# Refining a nanobody against Cas2, one substitution at a time

The target is Cas2, a bacterial CRISPR-associated endoribonuclease, and the binder is a nanobody. Structures and binding outcomes alike are computed here; none has been measured.

Target sequence: MFVLVCFDIVDDKDRRQAVKIIEDYGYRVQKSVFECSGISEEQYLKMKTRLEGCIDNIFDTVRYYRMCKNCIQKMEYSGIGNPPLIKAFRIV

Starting design: QVQLQESGGGLVQAGGSLRLSCAASGNTFNLDAMGWYRQAPGKEREFVAGIIDGITSYADSVKGRFTISRDNAKNTVYLQMNSLKPEDTAVYYCAAKDSVTGDMYWGQGTQVTVSS

Modelled complex:
């Protein structure tokens, strides 16, 4: 499956730990945005459990967008510099 | 356009108690989450306690000793700190989050010093 993970985490220590966790499953594409491609349901649930263990539930949030293959194939990029990581484009 | 004013900090002996207050003023309509962070000298800021819609959360280091509460009519959040330890010595910052914009607001901080 493909999951887009976005977070808003207040504490720097917690944010660094969240990045370490998510990078076991995907790639950072923006400051707080990660693309997790080719992961199983079991890997997805494990990632969620690990993230829930490292944030406070009052000020911190994590969003998980499970995306269909057709939606990923339509992904577009705008900006100056290099496009997103090649693994993200190879899925689309 | 949101201002947070802390009060109640000071010097206290280990095992003692303090009560912090934080009053929010300005455009407070969407301030759903309020709480407390702290920063000891040479350390990173850390979460202490928070409250949203009556639901409370605490850092493990303060559970059972600290109690957060909120008076919605006064837009004021309180932190009751009991059984204080020297490790609790820090500047305590009030925090609030706007539920619509996601903006974080911070007070200027109040010093809590726990002597052994």
């Amino acid at each position: 499956m493909f999951v887009l993970v976005c977070f808003d985490i207040v504490d720097d220590k917690d944010r660094r730990q969240a990045v370490k966790i998510i990078e076991d499953y995907g790639y950072r594409v923006q400051k707080s945005v990660f693309e997790c491609s080719g992961i199983s349901e079991e890997q997805y649930l494990k990632m969620k459990t690990r993230l829930e263990g490292c944030i406070d539930n009052i000020f911190d949030t994590v969003r998980y967008y499970r995306m269909c293959k057709n939606c990923i194939q339509k992904m577009e990029y705008s900006g100056i510099g290099n496009p997103p990581l090649i693994k993200a484009f190879r899925i689309v | 356009q949101v201002q947070l004013q802390e009060s109640g900090g000071g010097l206290v002996q280990a095992g003692g108690s303090l009560r912090l207050s934080c009053a929010a003023s300005g455009n407070t309509f969407n301030l759903d989450a309020m709480g407390w962070y702290r920063q000891a000298p040479g350390k990173e800021r850390e979460f202490v306690a928070g409250i949203i819609d009556g639901i409370t959360s605490y850092a493990d280091s303060v559970k059972g000793r600290f109690t957060i509460s909120r008076d919605n009519a006064k837009n004021t959040v309180y932190l009751q700190m009991n059984s204080l330890k020297p490790e609790d010595t820090a500047v305590y910052y009030c925090a609030a989050k706007d539920s619509v914009t996601g903006d974080m607001y911070w007070g200027q901080g109040t010093q809590v010093t726990v002597s052994s």

Residues are numbered sequentially along each chain. In the starting model, the nanobody centers on the target's Phe59, a loop residue touched by the binder's Ala33, Tyr37, Phe47, Ala95, Lys97 and Met104. Charge pairs flank this apolar center: binder Lys97 with target Asp8, and binder Glu44 with target Arg16. The backbone of binder Phe47 hydrogen-bonds to target Asp11. At one edge, the second binding loop (CDR2) places Ile52 and Ser57 against target Ile58, and Ser57 also hydrogen-bonds to target Asn57.

Each step below is compared with the best design so far, and a variant replaces that design only if it is predicted to bind better.

## Step 1: G50F

Given G50F, the variant is expected to fall far short of the best design so far in binding the target. Gly50 sits in CDR2, lightly touching target Ile58 and Phe59. With Phe50 the model no longer settles on a reliable placement, so no new contacts can be read. A likely reason is size: a large aromatic ring replaces a residue with no side chain at a close approach. Gly50 stays.

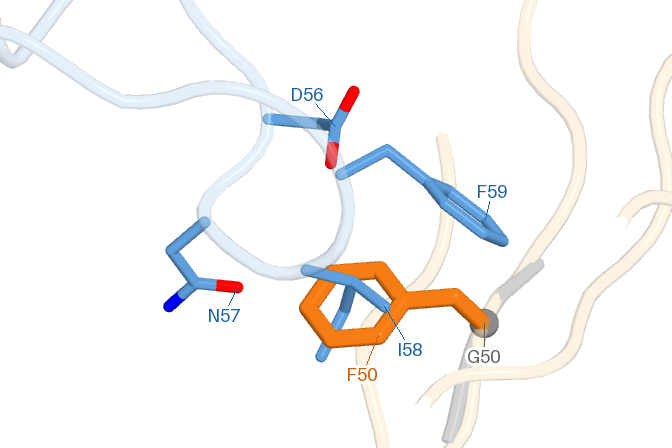
G50F, with the variant laid onto the earlier design's pose near target Asp56, Asn57, Ile58 and Phe59; the old side chain is gray, the new one orange and the target's residues blue. In every panel, a dashed line is a polar contact in that particular model; the text counts only contacts that most of the models share.

## Step 2: D53G

In terms of binding the target, D53G presumably makes the binder about on par with the best design so far. Asp53 is also in CDR2 but has no steady contact with the target, and neither does Gly53. Removing a charged side chain that touches nothing probably costs little. The design keeps Asp53.

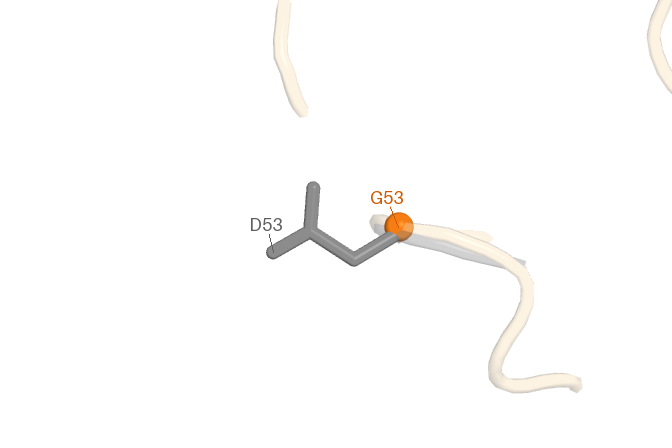
D53G in CDR2, with no target residue close enough to be drawn.

## Step 3: A33W, K97F and G102Y

Model output for A33W, K97F and G102Y together: severely impaired binding to the target. Ala33 in CDR1 packs against target Phe59. Lys97 in CDR3 pairs with Asp8, hydrogen-bonds to the backbone of Phe59 and packs on its side chain. Gly102, also in CDR3, has no steady contact. The variant has no dependable modelled pose, but Phe97 carries no charge and so cannot pair with Asp8. That loss may contribute, though the three substitutions cannot be separated. None is kept.

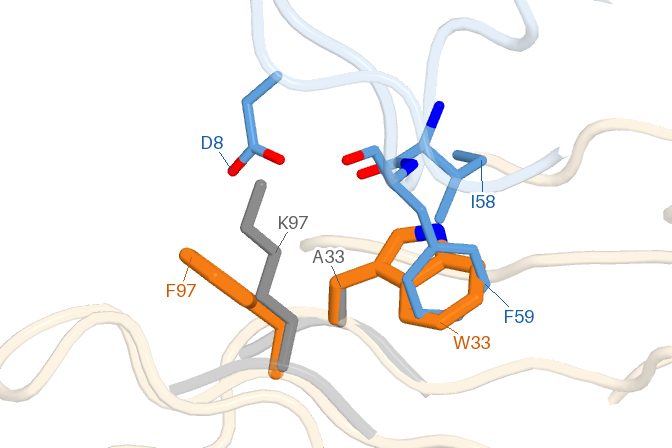
K97F and A33W, with the variant laid onto the earlier design's pose near target Asp8, Ile58 and Phe59.

## Step 4: A33V

The binder is altered by A33V. Its predicted grip on the target is thereby loosened. This tests position 33 alone, where Ala33 lies against target Phe59. Valine is only modestly larger and still apolar, yet the model loses confidence in the pose. The contact with Phe59 may leave little room for extra bulk. Ala33 remains.

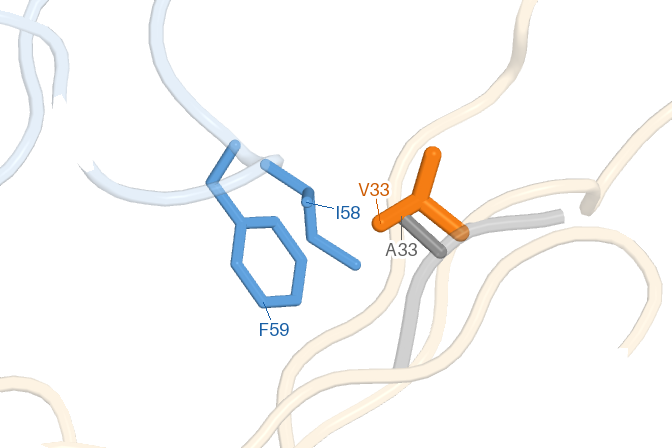
A33V in CDR1, near target Ile58 and Phe59.

## Step 5: A95T

Given A95T, the variant is expected to fall short of the best design so far in binding the target. Ala95, in CDR3, is another small residue against target Phe59. Thr95 still packs there, so the contact survives while the prediction worsens. The added size is a plausible cause, but the contacts alone don't settle it. Ala95 is retained.

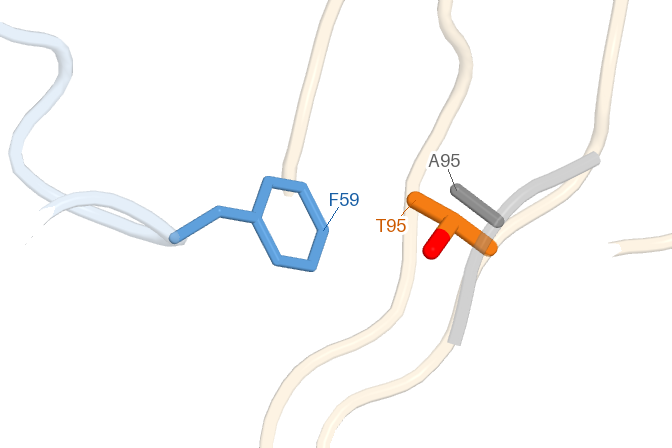
A95T in CDR3, beside target Phe59.

## Step 6: I51V, I52T and I55L

In terms of binding the target, I51V, I52T and I55L together presumably make the binder superior to the best design so far. All three positions are in CDR2, facing target Ile58. Residue 52 packs on it before and after, while 51 and 55 make only light contact in both models. Elsewhere, the side chain of binder Arg45 gains a hydrogen bond to the backbone of target Val10. That may help, but the local contacts hardly change and the credit cannot be divided. Val51, Thr52 and Leu55 are carried forward.

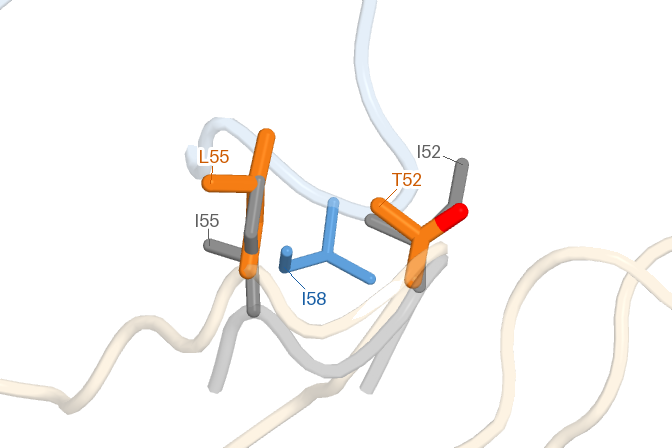
I52T and I55L in CDR2, facing target Ile58.

## Step 7: S57D

Model output for S57D: improved binding to the target. In the design it starts from, binder Ser57 merely packs on target Ile58. Asp57 keeps that contact and adds hydrogen bonds to both the backbone and the side chain of target Asn57. It also lies near target Asp56, whose like charge should be unfavorable; the new hydrogen bonds probably outweigh this. Farther off, binder Glu46 gains a salt bridge with target Lys13, while Tyr37 loses a hydrogen bond to Asp56. Asp57 is carried forward.

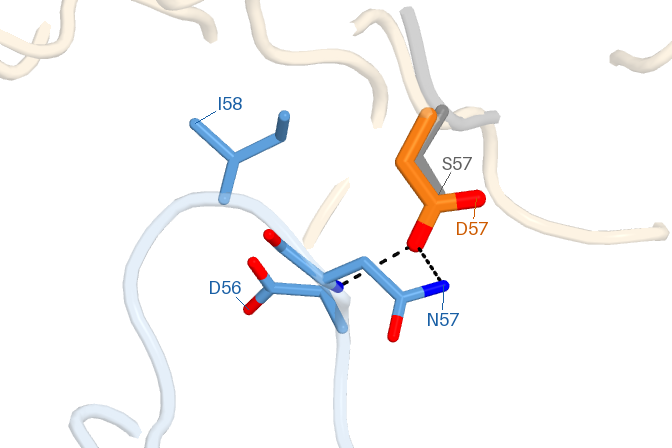
S57D in CDR2, near target Asp56, Asn57 and Ile58.

## Step 8: V51S, T52V and D57N

The binder is altered by V51S, T52V and D57N. Its predicted grip on the target is thereby greatly loosened. Ser51 still brushes target Ile58 and Val52 still packs on it. Asn57 gives up both hydrogen bonds to target Asn57, making one to the backbone of Asp56 instead. Binder Tyr37 and Phe47 even gain contacts, with Asp56 and Ile58 respectively. Losing the Asn57 bonds may matter, but three changes came at once. All are dropped.

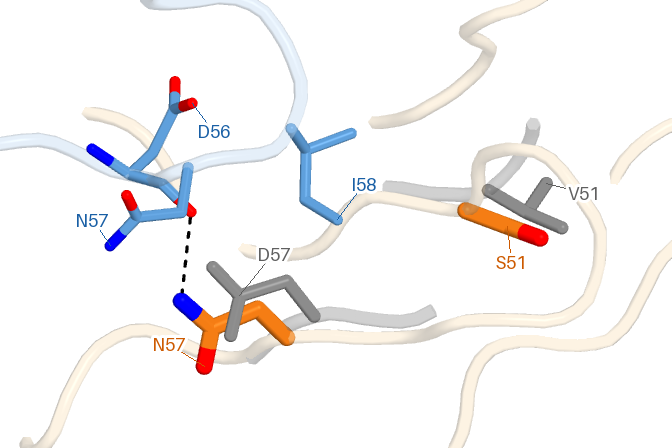
D57N and V51S in CDR2, near target Asp56, Asn57 and Ile58.

## Step 9: V100I

Given V100I, the variant is expected to roughly equal the best design so far in binding the target. Val100 is in CDR3 but has no steady contact with the target, and Ile100 makes none either. One apolar side chain replaces a similar one away from the interface, so a small effect is unsurprising. Val100 stays.

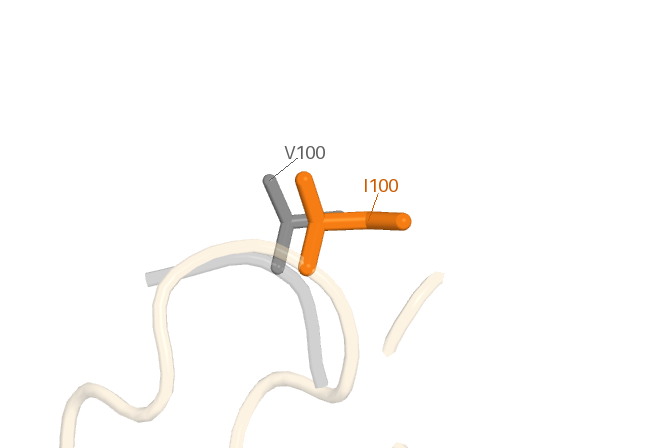
V100I in CDR3, with no target residue close enough to be drawn.

## Step 10: L55M, D57N and M104F

In terms of binding the target, L55M, D57N and M104F together presumably make the binder far inferior to the best design so far. Met55 touches target Ile58 more weakly than Leu55 did. Asn57 keeps a hydrogen bond to the side chain of target Asn57 but loses the one to its backbone. Phe104, in CDR3, still packs on Val10 and Phe59, as Met104 does. The Glu46 salt bridge with Lys13 also disappears. The weaker CDR2 contacts may contribute, but no single change can be blamed. The design keeps Leu55, Asp57 and Met104.

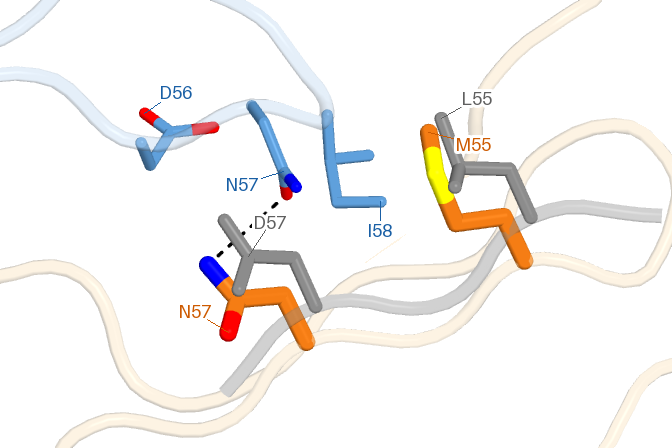
D57N and L55M in CDR2, near target Asp56, Asn57 and Ile58.

## Step 11: V51I

Model output for V51I: essentially unaltered binding to the target. Ile51 grazes target Ile58 just as Val51 does, and both side chains are apolar. The salt bridge between binder Glu46 and target Lys13 is lost here too, yet the prediction barely moves, which suggests that this pair contributes little. Val51 remains.

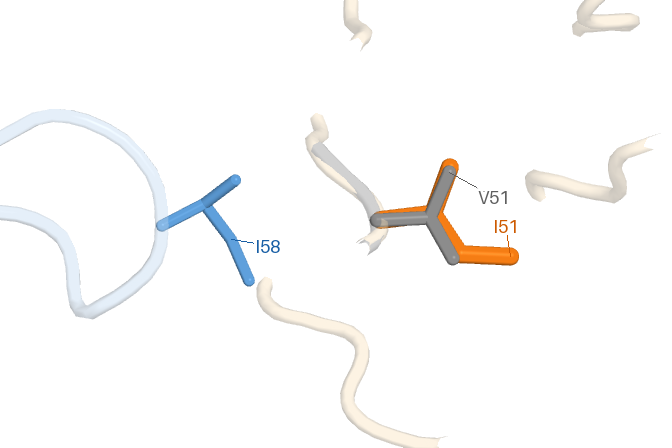
V51I in CDR2, beside target Ile58.

## Step 12: G102L

The binder is altered by G102L. Its predicted grip on the target is thereby tightened. Neither Gly102 nor Leu102, in CDR3, has a steady contact with the target, so the contacts do not explain the gain. Leucine is less flexible than glycine and might steady the loop, but that is only a guess. Leu102 is carried forward.

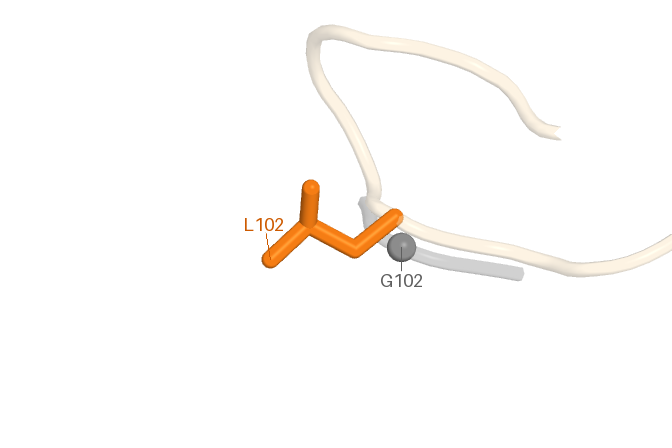
G102L in CDR3, with no target residue close enough to be drawn.

## Step 13: G50K, L55I and K97R

Given G50K, L55I and K97R, the variant is expected to fall far short of the best design so far in binding the target. Leu55 packs on target Asn57 and Ile58, and Lys97 makes its salt bridge with Asp8. Arg97 preserves the positive charge, but the model offers no trustworthy pose in which to check the pairing. Lys50 puts a long side chain where glycine sits close to the target, a possible source of trouble. The effects remain entangled, and all three substitutions are set aside.

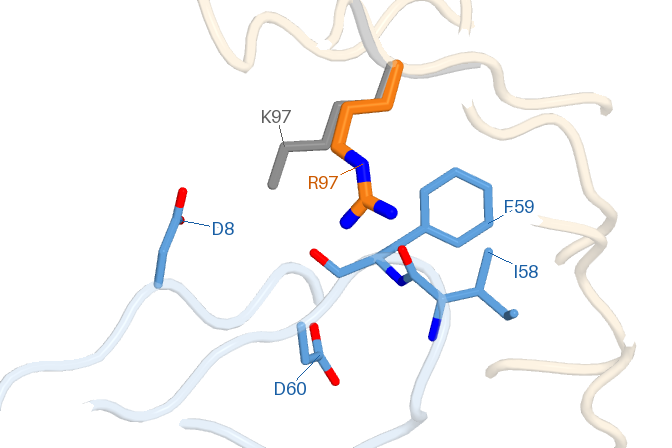
K97R, with the variant laid onto the earlier design's pose near target Asp8, Ile58, Phe59 and Asp60.

## Step 14: G35V, G50A and L55I

In terms of binding the target, G35V, G50A and L55I together presumably make the binder far inferior to the best design so far. Gly35, in CDR1, lightly touches target Phe59, and Gly50 touches both Ile58 and Phe59. Both glycines gain side chains, and again the pose is uncertain. Crowding is a reasonable suspicion, though the shares of the three changes are unknown. The earlier residues stay.

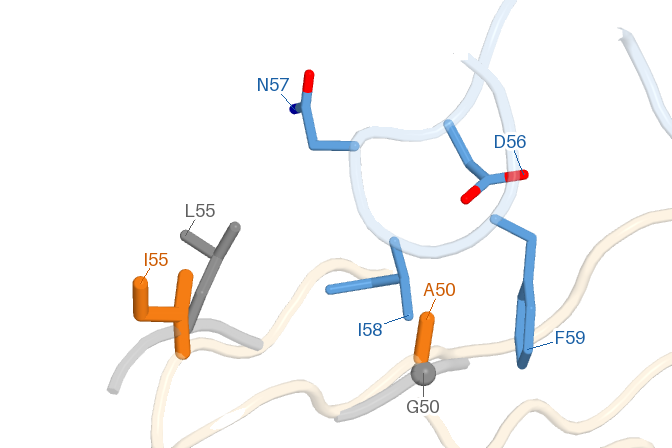
L55I and G50A, with the variant laid onto the earlier design's pose near target Asp56, Asn57, Ile58 and Phe59.

## Step 15: A95L

Model output for A95L: impaired binding to the target. Leu95 still packs on target Phe59, but its neighbors suffer: Lys97 loses both its salt bridge with Asp8 and its hydrogen bond to the Phe59 backbone, and Met104 no longer packs on Phe59. Binder Glu44 also comes near Asp12, a like charge. The larger side chain probably disturbs the contacts around it. Ala95 is kept.

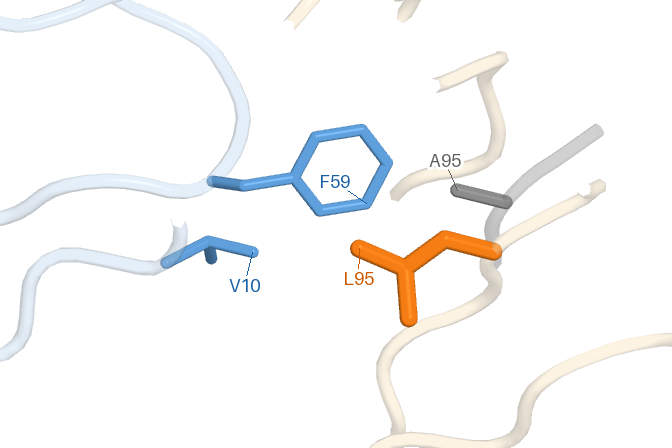
A95L in CDR3, near target Val10 and Phe59.

## Step 16: G35W

The binder is altered by G35W. Its predicted grip on the target is thereby greatly loosened. Trp35 gains packing on target Val10 and Phe59, but the whole pose shifts, and binder Tyr37 loses its packing on Val10, Asp11 and Phe59. The bulky ring seems to win its own contacts at its neighbor's expense. Gly35 remains.

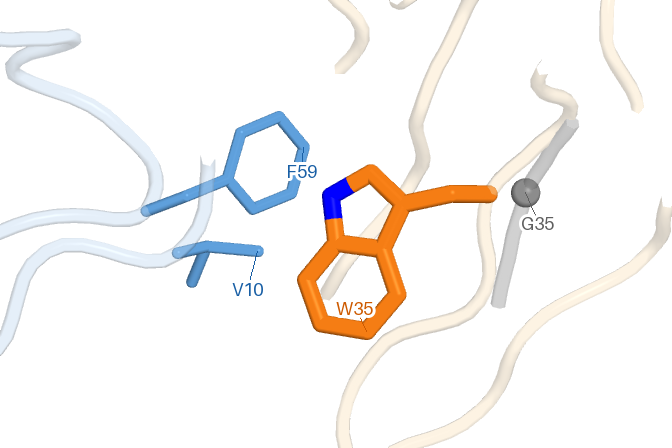
G35W, with the old binder laid onto the new pose near target Val10 and Phe59.

## The final design

Final design: QVQLQESGGGLVQAGGSLRLSCAASGNTFNLDAMGWYRQAPGKEREFVAGVTDGLTDYADSVKGRFTISRDNAKNTVYLQMNSLKPEDTAVYYCAAKDSVTLDMYWGQGTQVTVSS

The overall best is the design from step 12, carrying I51V, I52T, I55L, S57D and G102L. It is predicted to bind far better than the starting design.

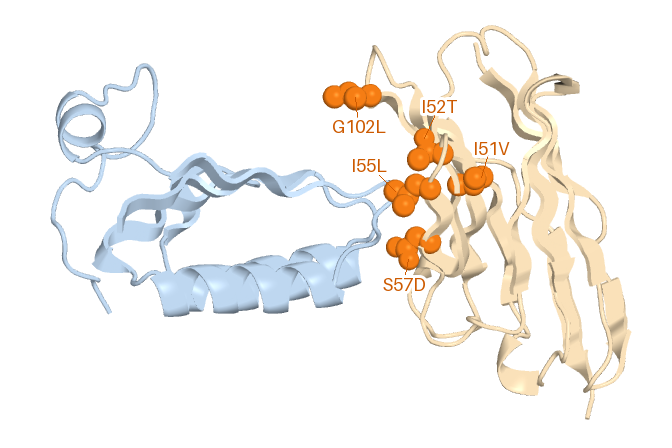
The whole final complex, with the target pale blue, the binder pale orange and the side chains that differ from the start shown as orange spheres.

## What this target wants from a binder

The predictions favor a close fit around target Phe59. Positions 33 and 95 want alanine: each larger residue tried there is predicted to do worse, although tryptophan at 33 came with other changes. Positions 35 and 50 appear to want glycine. Tryptophan at 35 and phenylalanine at 50 fail alone, while the smaller additions were tried only in combinations. Around these small residues, Tyr37 and Met104 supply the larger apolar surfaces.

Charge matters at the rim. Lys97 suits target Asp8, and both replacements at 97 belong to failing combinations, so keeping lysine is prudent rather than proven. Glu44 similarly faces Arg16, but was never varied.

In CDR2, position 57 favors aspartate, which hydrogen-bonds to target Asn57; asparagine appears only in losing combinations. Leucine at 55 is a sensible choice against Ile58, with the same caution about combined changes. Position 51 accepts valine or isoleucine.

Finally, a residue without target contacts is not always neutral: changes at 53 and 100 hardly matter, yet leucine at 102 is predicted to help. What to avoid above all is bulk beside Phe59, even when it adds contacts of its own.